# Fitting a minibinder to a Micrococcales nucleotidyl transferase domain

A surface rich in glycine, alanine and threonine poses an awkward chemical problem: its short side chains offer little to grip, and its polar groups must give up water when a partner covers them. The site considered here, on a polymerase nucleotidyl transferase domain-containing protein from Micrococcales, combined such a stretch with aliphatic and charged residues on nearby helices.

Target sequence: MDVSNPMSCVVPSAHGPVLAVLAGTTTPLTGRGISELSHPRVSQSRVARILRELTVAGLVERTSAGSASLFVLNREHLAAGAVEYLATLRQQLWARISEHAEAWSRPPVAVVIYGSAARGDGDTASDIDLLVVRPSAVDDDDPAWHNALTDLTSQVERWTGNPCEVLDRSEAELATMAAAGERLLMEIRRDGRAIVGSLATVPRPVAVA

Starting sequence of the 70-residue minibinder: MKIAFLKNYRIEKEIKNGKPYLKVIDENGDEAELYDYFLDKSELKKFLKFLFGIDDEDSDKIIELWEKLD

The predicted pose of the binder on its target:
Amino acid sequence: MDVSNPMSCVVPSAHGPVLAVLAGTTTPLTGRGISELSHPRVSQSRVARILRELTVAGLVERTSAGSASLFVLNREHLAAGAVEYLATLRQQLWARISEHAEAWSRPPVAVVIYGSAARGDGDTASDIDLLVVRPSAVDDDDPAWHNALTDLTSQVERWTGNPCEVLDRSEAELATMAAAGERLLMEIRRDGRAIVGSLATVPRPVAVA
Amino acid sequence: MKIAFLKNYRIEKEIKNGKPYLKVIDENGDEAELYDYFLDKSELKKFLKFLFGIDDEDSDKIIELWEKLD
Repeated sequence: MDVSNPMSCVVPSAHGPVLAVLAGTTTPLTGRGISELSHPRVSQSRVARILRELTVAGLVERTSAGSASLFVLNREHLAAGAVEYLATLRQQLWARISEHAEAWSRPPVAVVIYGSAARGDGDTASDIDLLVVRPSAVDDDDPAWHNALTDLTSQVERWTGNPCEVLDRSEAELATMAAAGERLLMEIRRDGRAIVGSLATVPRPVAVA
Repeated sequence: MKIAFLKNYRIEKEIKNGKPYLKVIDENGDEAELYDYFLDKSELKKFLKFLFGIDDEDSDKIIELWEKLD
């Protein structure tokens, strides 16, 4: 699964990125706007052809605003629910990870998505990178904790087809990383998304020369 | 109340089917409704820049204010 364009596993054509843009807003958009907002970017000429096809199908509505055409997803169309479902696969993934981790006997203090999955700029080859913050009461060699991490990564791989990489750190270990000026903490604070707990759990690294 | 302000922009949170939406209204009354459920943070910022010309710094503040709304 390409987390930046999850719909591509069902809709492998450029229709996917166009539909994802239209699903993200109720504001009518020009073909140029859809092209500029699409990921991966779809050319204006290809967007125009796709919008004509979707308008003929009634899934997209076209209106005139002066000399420009504006397009919006027809949310009354029977297929619109399926489009919205496919456009939300990323959020469904985050919800499943959160629910899984919160059900552990020793739930993590935080789970933070980082890297390309958090930025939305990866591809089908990209890992799903998680910071899992271990409670202070759980030893770093606790077998149940490590079994839970392994089960989580296995489930994420089943749900997505992507490798899942876990950074397992206690709050004390994160503080050590921050004191060492590790740049990864800056990336996580900048781009990260906390799906359990808070980004406040991730300390700011000290500046190093 | 589910309203915040940044400069001349009004920021509202609307909940539809249990899912939060970011609504931004400019000084001219032009508005956009953006779905956090479909868009990640970087995509939300791209939409804010495209629709309103809002830079990255102000977009970050808008998203932070919106996230704190009830």

All structures here were computed, so every effect on binding is a prediction and not a measurement. Each step was compared with the parent, the best design up to that point. Residues belong to the binder unless identified as the target's.

In the starting model, the binder's fourth strand formed backbone hydrogen bonds with target G24 and T26. The following loop and first helix supplied hydrophobic contacts, and D40 and E43 formed salt bridges with target R90.

## Step 1: Y37Q

The loop residue Y37 rested against target T88. Replacing it with glutamine was predicted to be tolerated, with no clear gain, so the parent was retained. Q37 only grazed target A87, T88 and Q91, while contacts appeared elsewhere, including a hydrogen bond from K46 to the backbone of target L37. Either the ring contributed little or those contacts offset its loss.

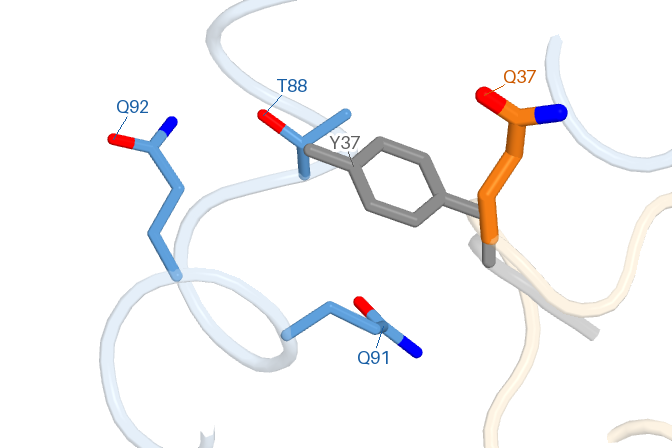
Y37Q, with the old side chain in gray, the new one in orange, and target T88, Q91 and Q92 in blue. The close-ups each come from a single predicted structure, whose polar contacts are dashed; the text follows the consensus of the predictions, so the two can differ.

## Step 2: A32N and F38Y

A32, on the fourth strand, touched target T27, while F38 in the loop lay against target A23, G24, E84 and T88. Together, the mutations were predicted to be damaging and were dropped. N32 hydrogen-bonded to target T27, but Y38 kept only the contact with target G24, and F50 lost target E36. Lost packing may have outweighed the new bond, although neither mutation was tested alone.

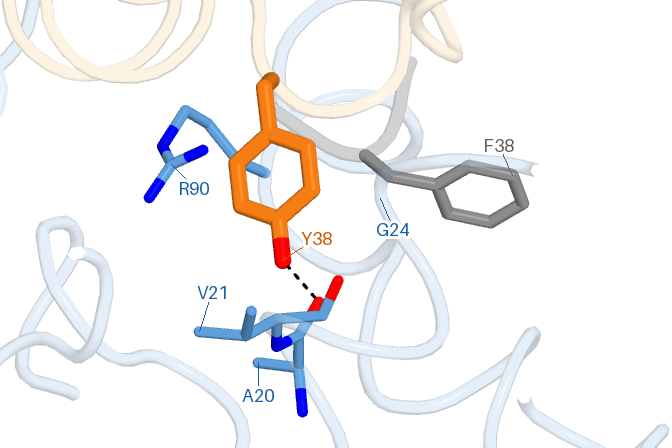
F38Y, with the old binder laid onto the new pose, beside target A20, V21, G24 and R90.

## Step 3: F38I

The same phenylalanine, spanning target A23, G24, E84 and T88, became isoleucine. This was predicted to be advantageous, and the variant became the parent. I38 kept target A23 and G24 and exchanged the other contacts for target A87. A compact, branched hydrocarbon probably suited this patch of alanine and glycine better than a broad ring.

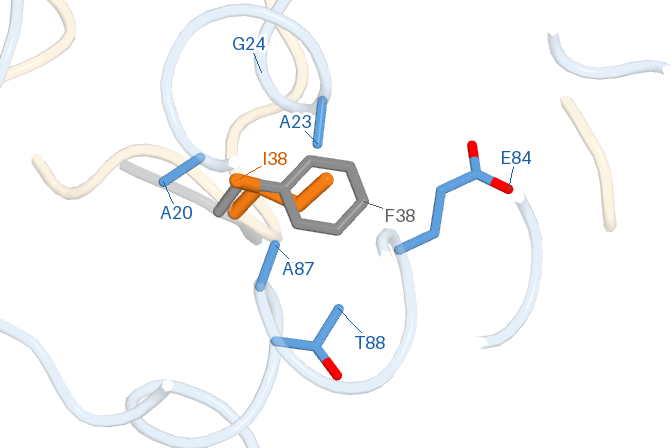
F38I among target A20, A23, G24, E84, A87 and T88.

## Step 4: D36L

Leucine replaced D36, a loop residue whose backbone hydrogen-bonded to target Q91. The predicted effect was neutral, leaving the parent in place. L36 merely brushed target Q91, and D40 gained packing against target R90. Neither the charge nor the hydrogen bond appeared essential.

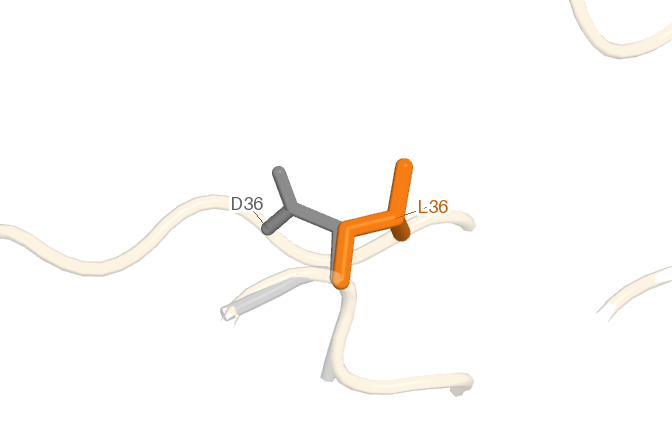
D36L, with no target residue near enough to be drawn.

## Step 5: L34G

L34, on the fourth strand, made only glancing contact with target G24 and T25. Removing its side chain was predicted to be severely damaging, and leucine stayed. G34 made similarly faint contact, but I38 lost target A87 and F47 lost target V21. Leucine may have supported the binder's own structure, whereas flexible glycine, a poor strand former, could have unsettled the neighboring contacts.

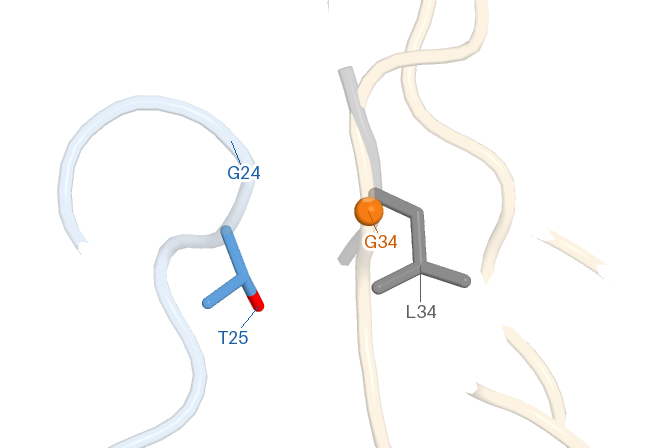
L34G beside target G24 and T25.

## Step 6: L39Y

In the loop, L39 sat against target G24. Tyrosine here was predicted to be highly damaging and was rejected. It kept that contact and hydrogen-bonded to the backbone of target A20, while I38 gained target T88. However, E43 lost its salt bridge to target R90, and F47 lost target V21. Accommodating the larger ring probably disturbed the surrounding interface.

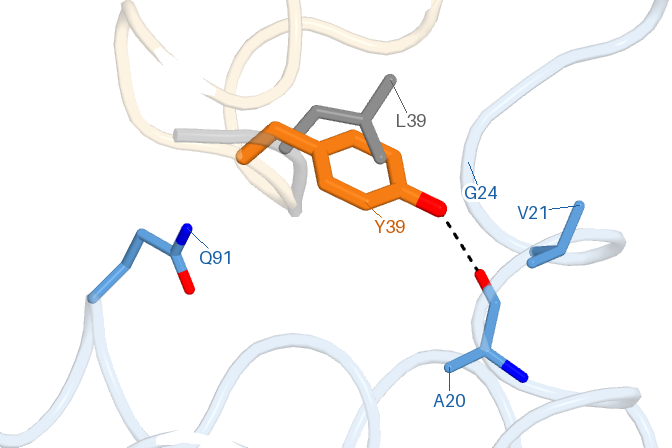
L39Y with target A20, V21, G24 and Q91.

## Step 7: A32T

In this parent, A32 only skimmed target T27. Its mutation to threonine was predicted to be damaging, so alanine remained. T32 formed hydrogen bonds to target T25 and T27, gains that did not explain the result. As may also have happened with asparagine, the new bonds perhaps failed to repay the cost of stripping water from polar groups.

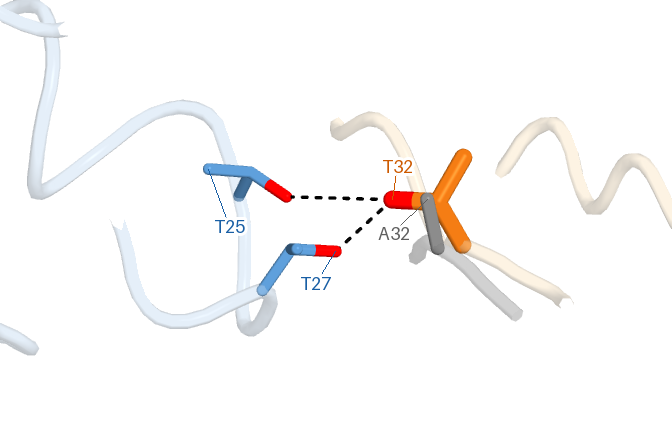
A32T next to target T25 and T27.

## Step 8: E33V

The strand residue E33 hydrogen-bonded to target T25 and T26 through its backbone, and to target T26 through its side chain. Valine was predicted to be tolerated but did not displace the parent. Both backbone bonds survived and only the side-chain bond disappeared, suggesting that the main chain did most of the work here.

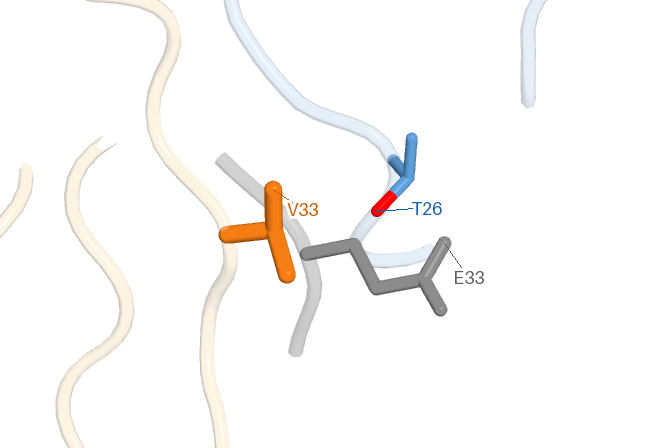
E33V beside target T26.

## Step 9: F47V

From the first helix, F47 reached target V21, T25 and L37. Shortening it to valine was predicted to be very damaging, and the mutation was discarded. V47 retained only target L37, though L51 gained target T27. Valine was probably too short to fill the largely hydrophobic space that the ring had occupied.

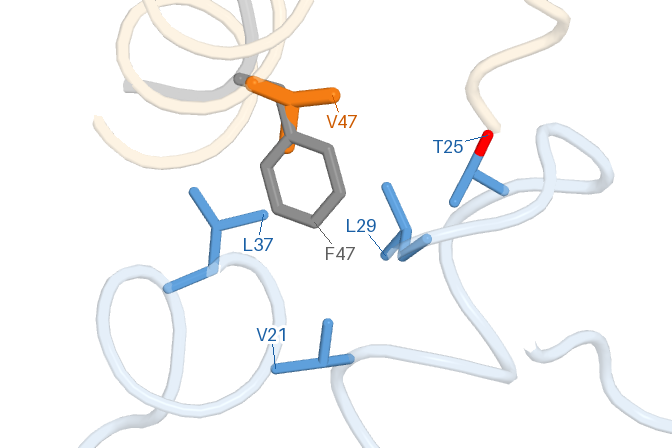
F47V facing target V21, T25, L29 and L37.

## Step 10: Y35L

Y35, on the fourth strand, lay against target G24 and T26 and shared a backbone hydrogen bond with that glycine. Leucine was predicted to be advantageous and was carried forward. L35 preserved the bond and nestled against target G24 and T25, while A32 regained firmer contact with target T27. The smaller side chain may have let the strand settle more snugly.

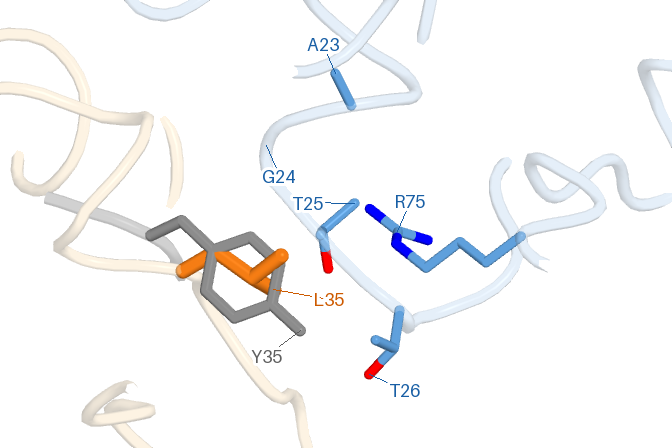
Y35L with target A23, G24, T25, T26 and R75.

## Step 11: L39A and K46I

L39 covered target G24, while K46, in the first helix, leaned on target L37 and hydrogen-bonded to its backbone. Changing both was predicted to be severely damaging, so the parent stood. A39 left target G24 and only brushed target Q91. I46 lost the hydrogen bond and most of its contact, although F47 gained target G24. Either mutation, or both, could have caused the decline.

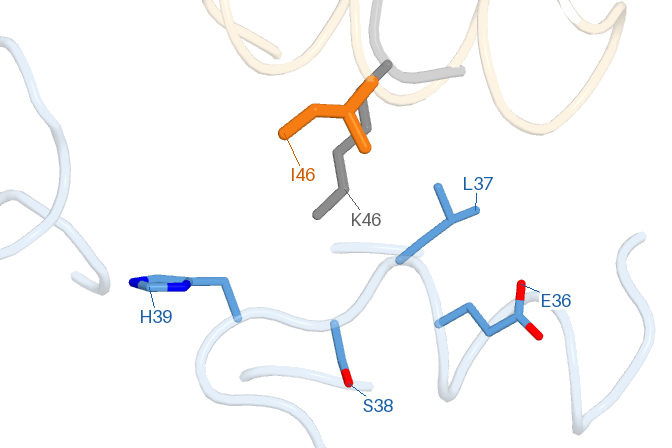
K46I near target E36, L37, S38 and H39.

## Step 12: F47Y

This mutation added a hydroxyl to the ring that contacted target V21, T25 and L37. It was predicted to be tolerated, without enough benefit to be kept. Y47 held those contacts and hydrogen-bonded to the backbone of target V21, while K46 lost its packing against target L37. Set beside the valine result, this suggested that the ring's bulk mattered more than an extra bond.

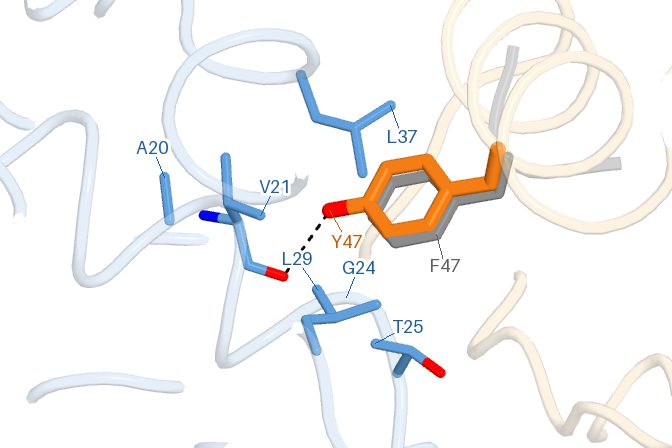
F47Y among target A20, V21, G24, T25, L29 and L37.

## Step 13: L39S

L39, still resting on target G24, was changed to serine. The mutation was predicted to be strongly damaging and was not adopted. S39 made only faint contact with target G24 and Q91, and K46 again lost packing against target L37. Together with the tyrosine and alanine variants, this pointed to a need for a medium-sized hydrophobic side chain.

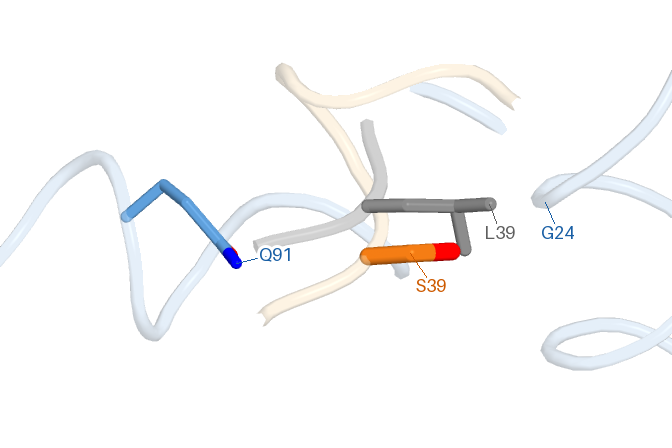
L39S beside target G24 and Q91.

## Step 14: L34Y and F50Y

L34 lightly touched target G24 and T25, and F50, in the first helix, lay across target G33, E36 and L37. Tyrosines at both positions were predicted to be damaging, leaving the parent unchanged. Y34 remained peripheral, while Y50 kept its contacts and added a hydrogen bond to the backbone of target G33. Elsewhere, L51 gained target L29 and K46 lost packing against target L37. These mixed changes did not single out a cause.

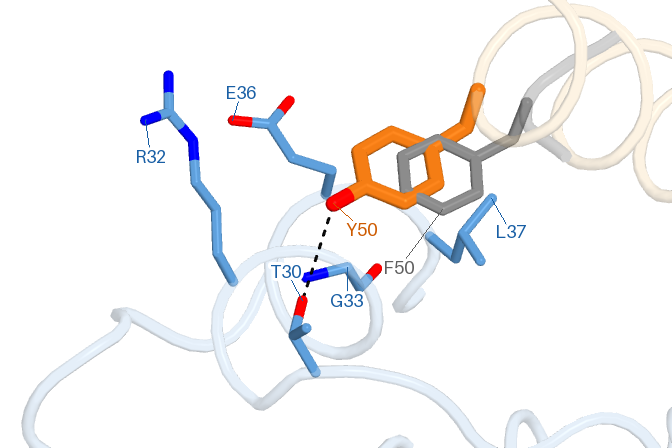
F50Y with target T30, R32, G33, E36 and L37.

## Step 15: K16R and W66Y

Neither K16, on the second strand, nor W66, in the second helix, had a persistent contact with the target. The pair of mutations was predicted to be advantageous, and both entered the parent. R16 and Y66 also lacked lasting contacts, so the interface offered no explanation. An effect on the binder's fold was possible, but neither mutation could be credited alone.

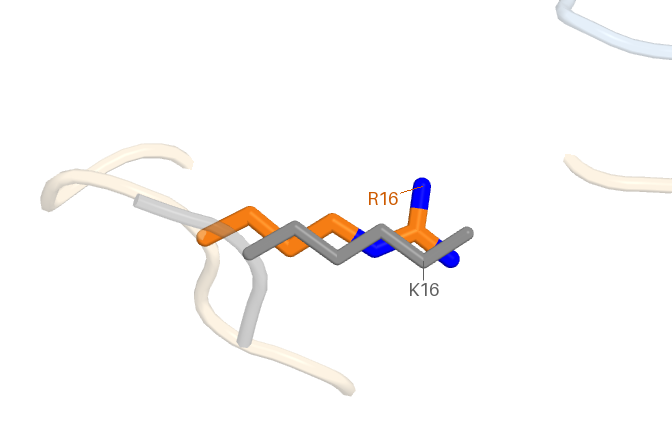
K16R, with no target residue close enough to appear.

## Step 16: D60E

D60, in the second helix, did not consistently touch the target. Lengthening it to glutamate was predicted to be neutral, and the parent was kept. E60 likewise made no regular contact, and preserving the charge away from the interface probably changed little.

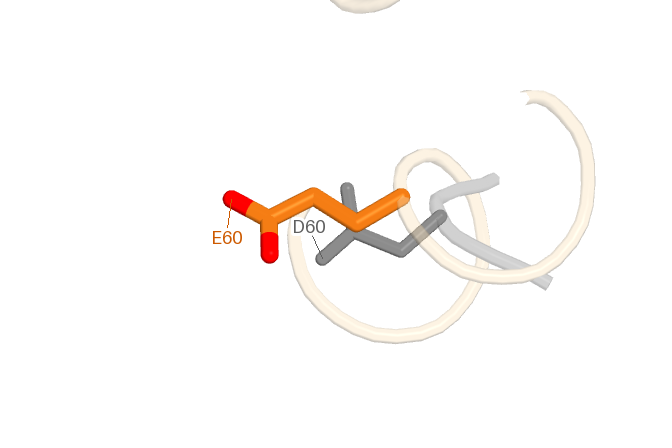
D60E, with no target residue within drawing range.

## The resulting design

The best design carried K16R, Y35L, F38I and W66Y. It was predicted to be far better than the start, and its interface was modeled with confidence.

Final sequence: MKIAFLKNYRIEKEIRNGKPYLKVIDENGDEAELLDYILDKSELKKFLKFLFGIDDEDSDKIIELYEKLD

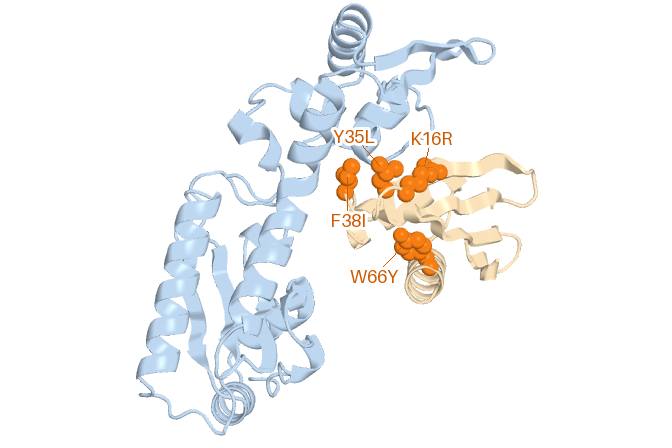
The final complex, with the target in pale blue, the binder in pale orange, and side chains that differ from the start as orange spheres.

## What this target wants from a binder

The predictions favored a strand whose backbone, at positions 33 and 35, hydrogen-bonded along target G24 to T27. Around it, they preferred modest nonpolar side chains: alanine at 32, leucine at 34, 35 and 39, and isoleucine at 38. Position 47 favored an aromatic ring reaching target V21, T25 and L37. The best model also retained F50 and K46 against target L37, and the acidic D40 and E43 beside target R90, although none of these was mutated alone.

The predictions argued against glycine at 34, a small polar residue or a bulky ring at 39, a short side chain at 47, and polar replacements at 32. No variant that added a hydrogen bond at a mutated position improved on its parent, so close nonpolar fit around the paired backbone appeared to be the more promising route.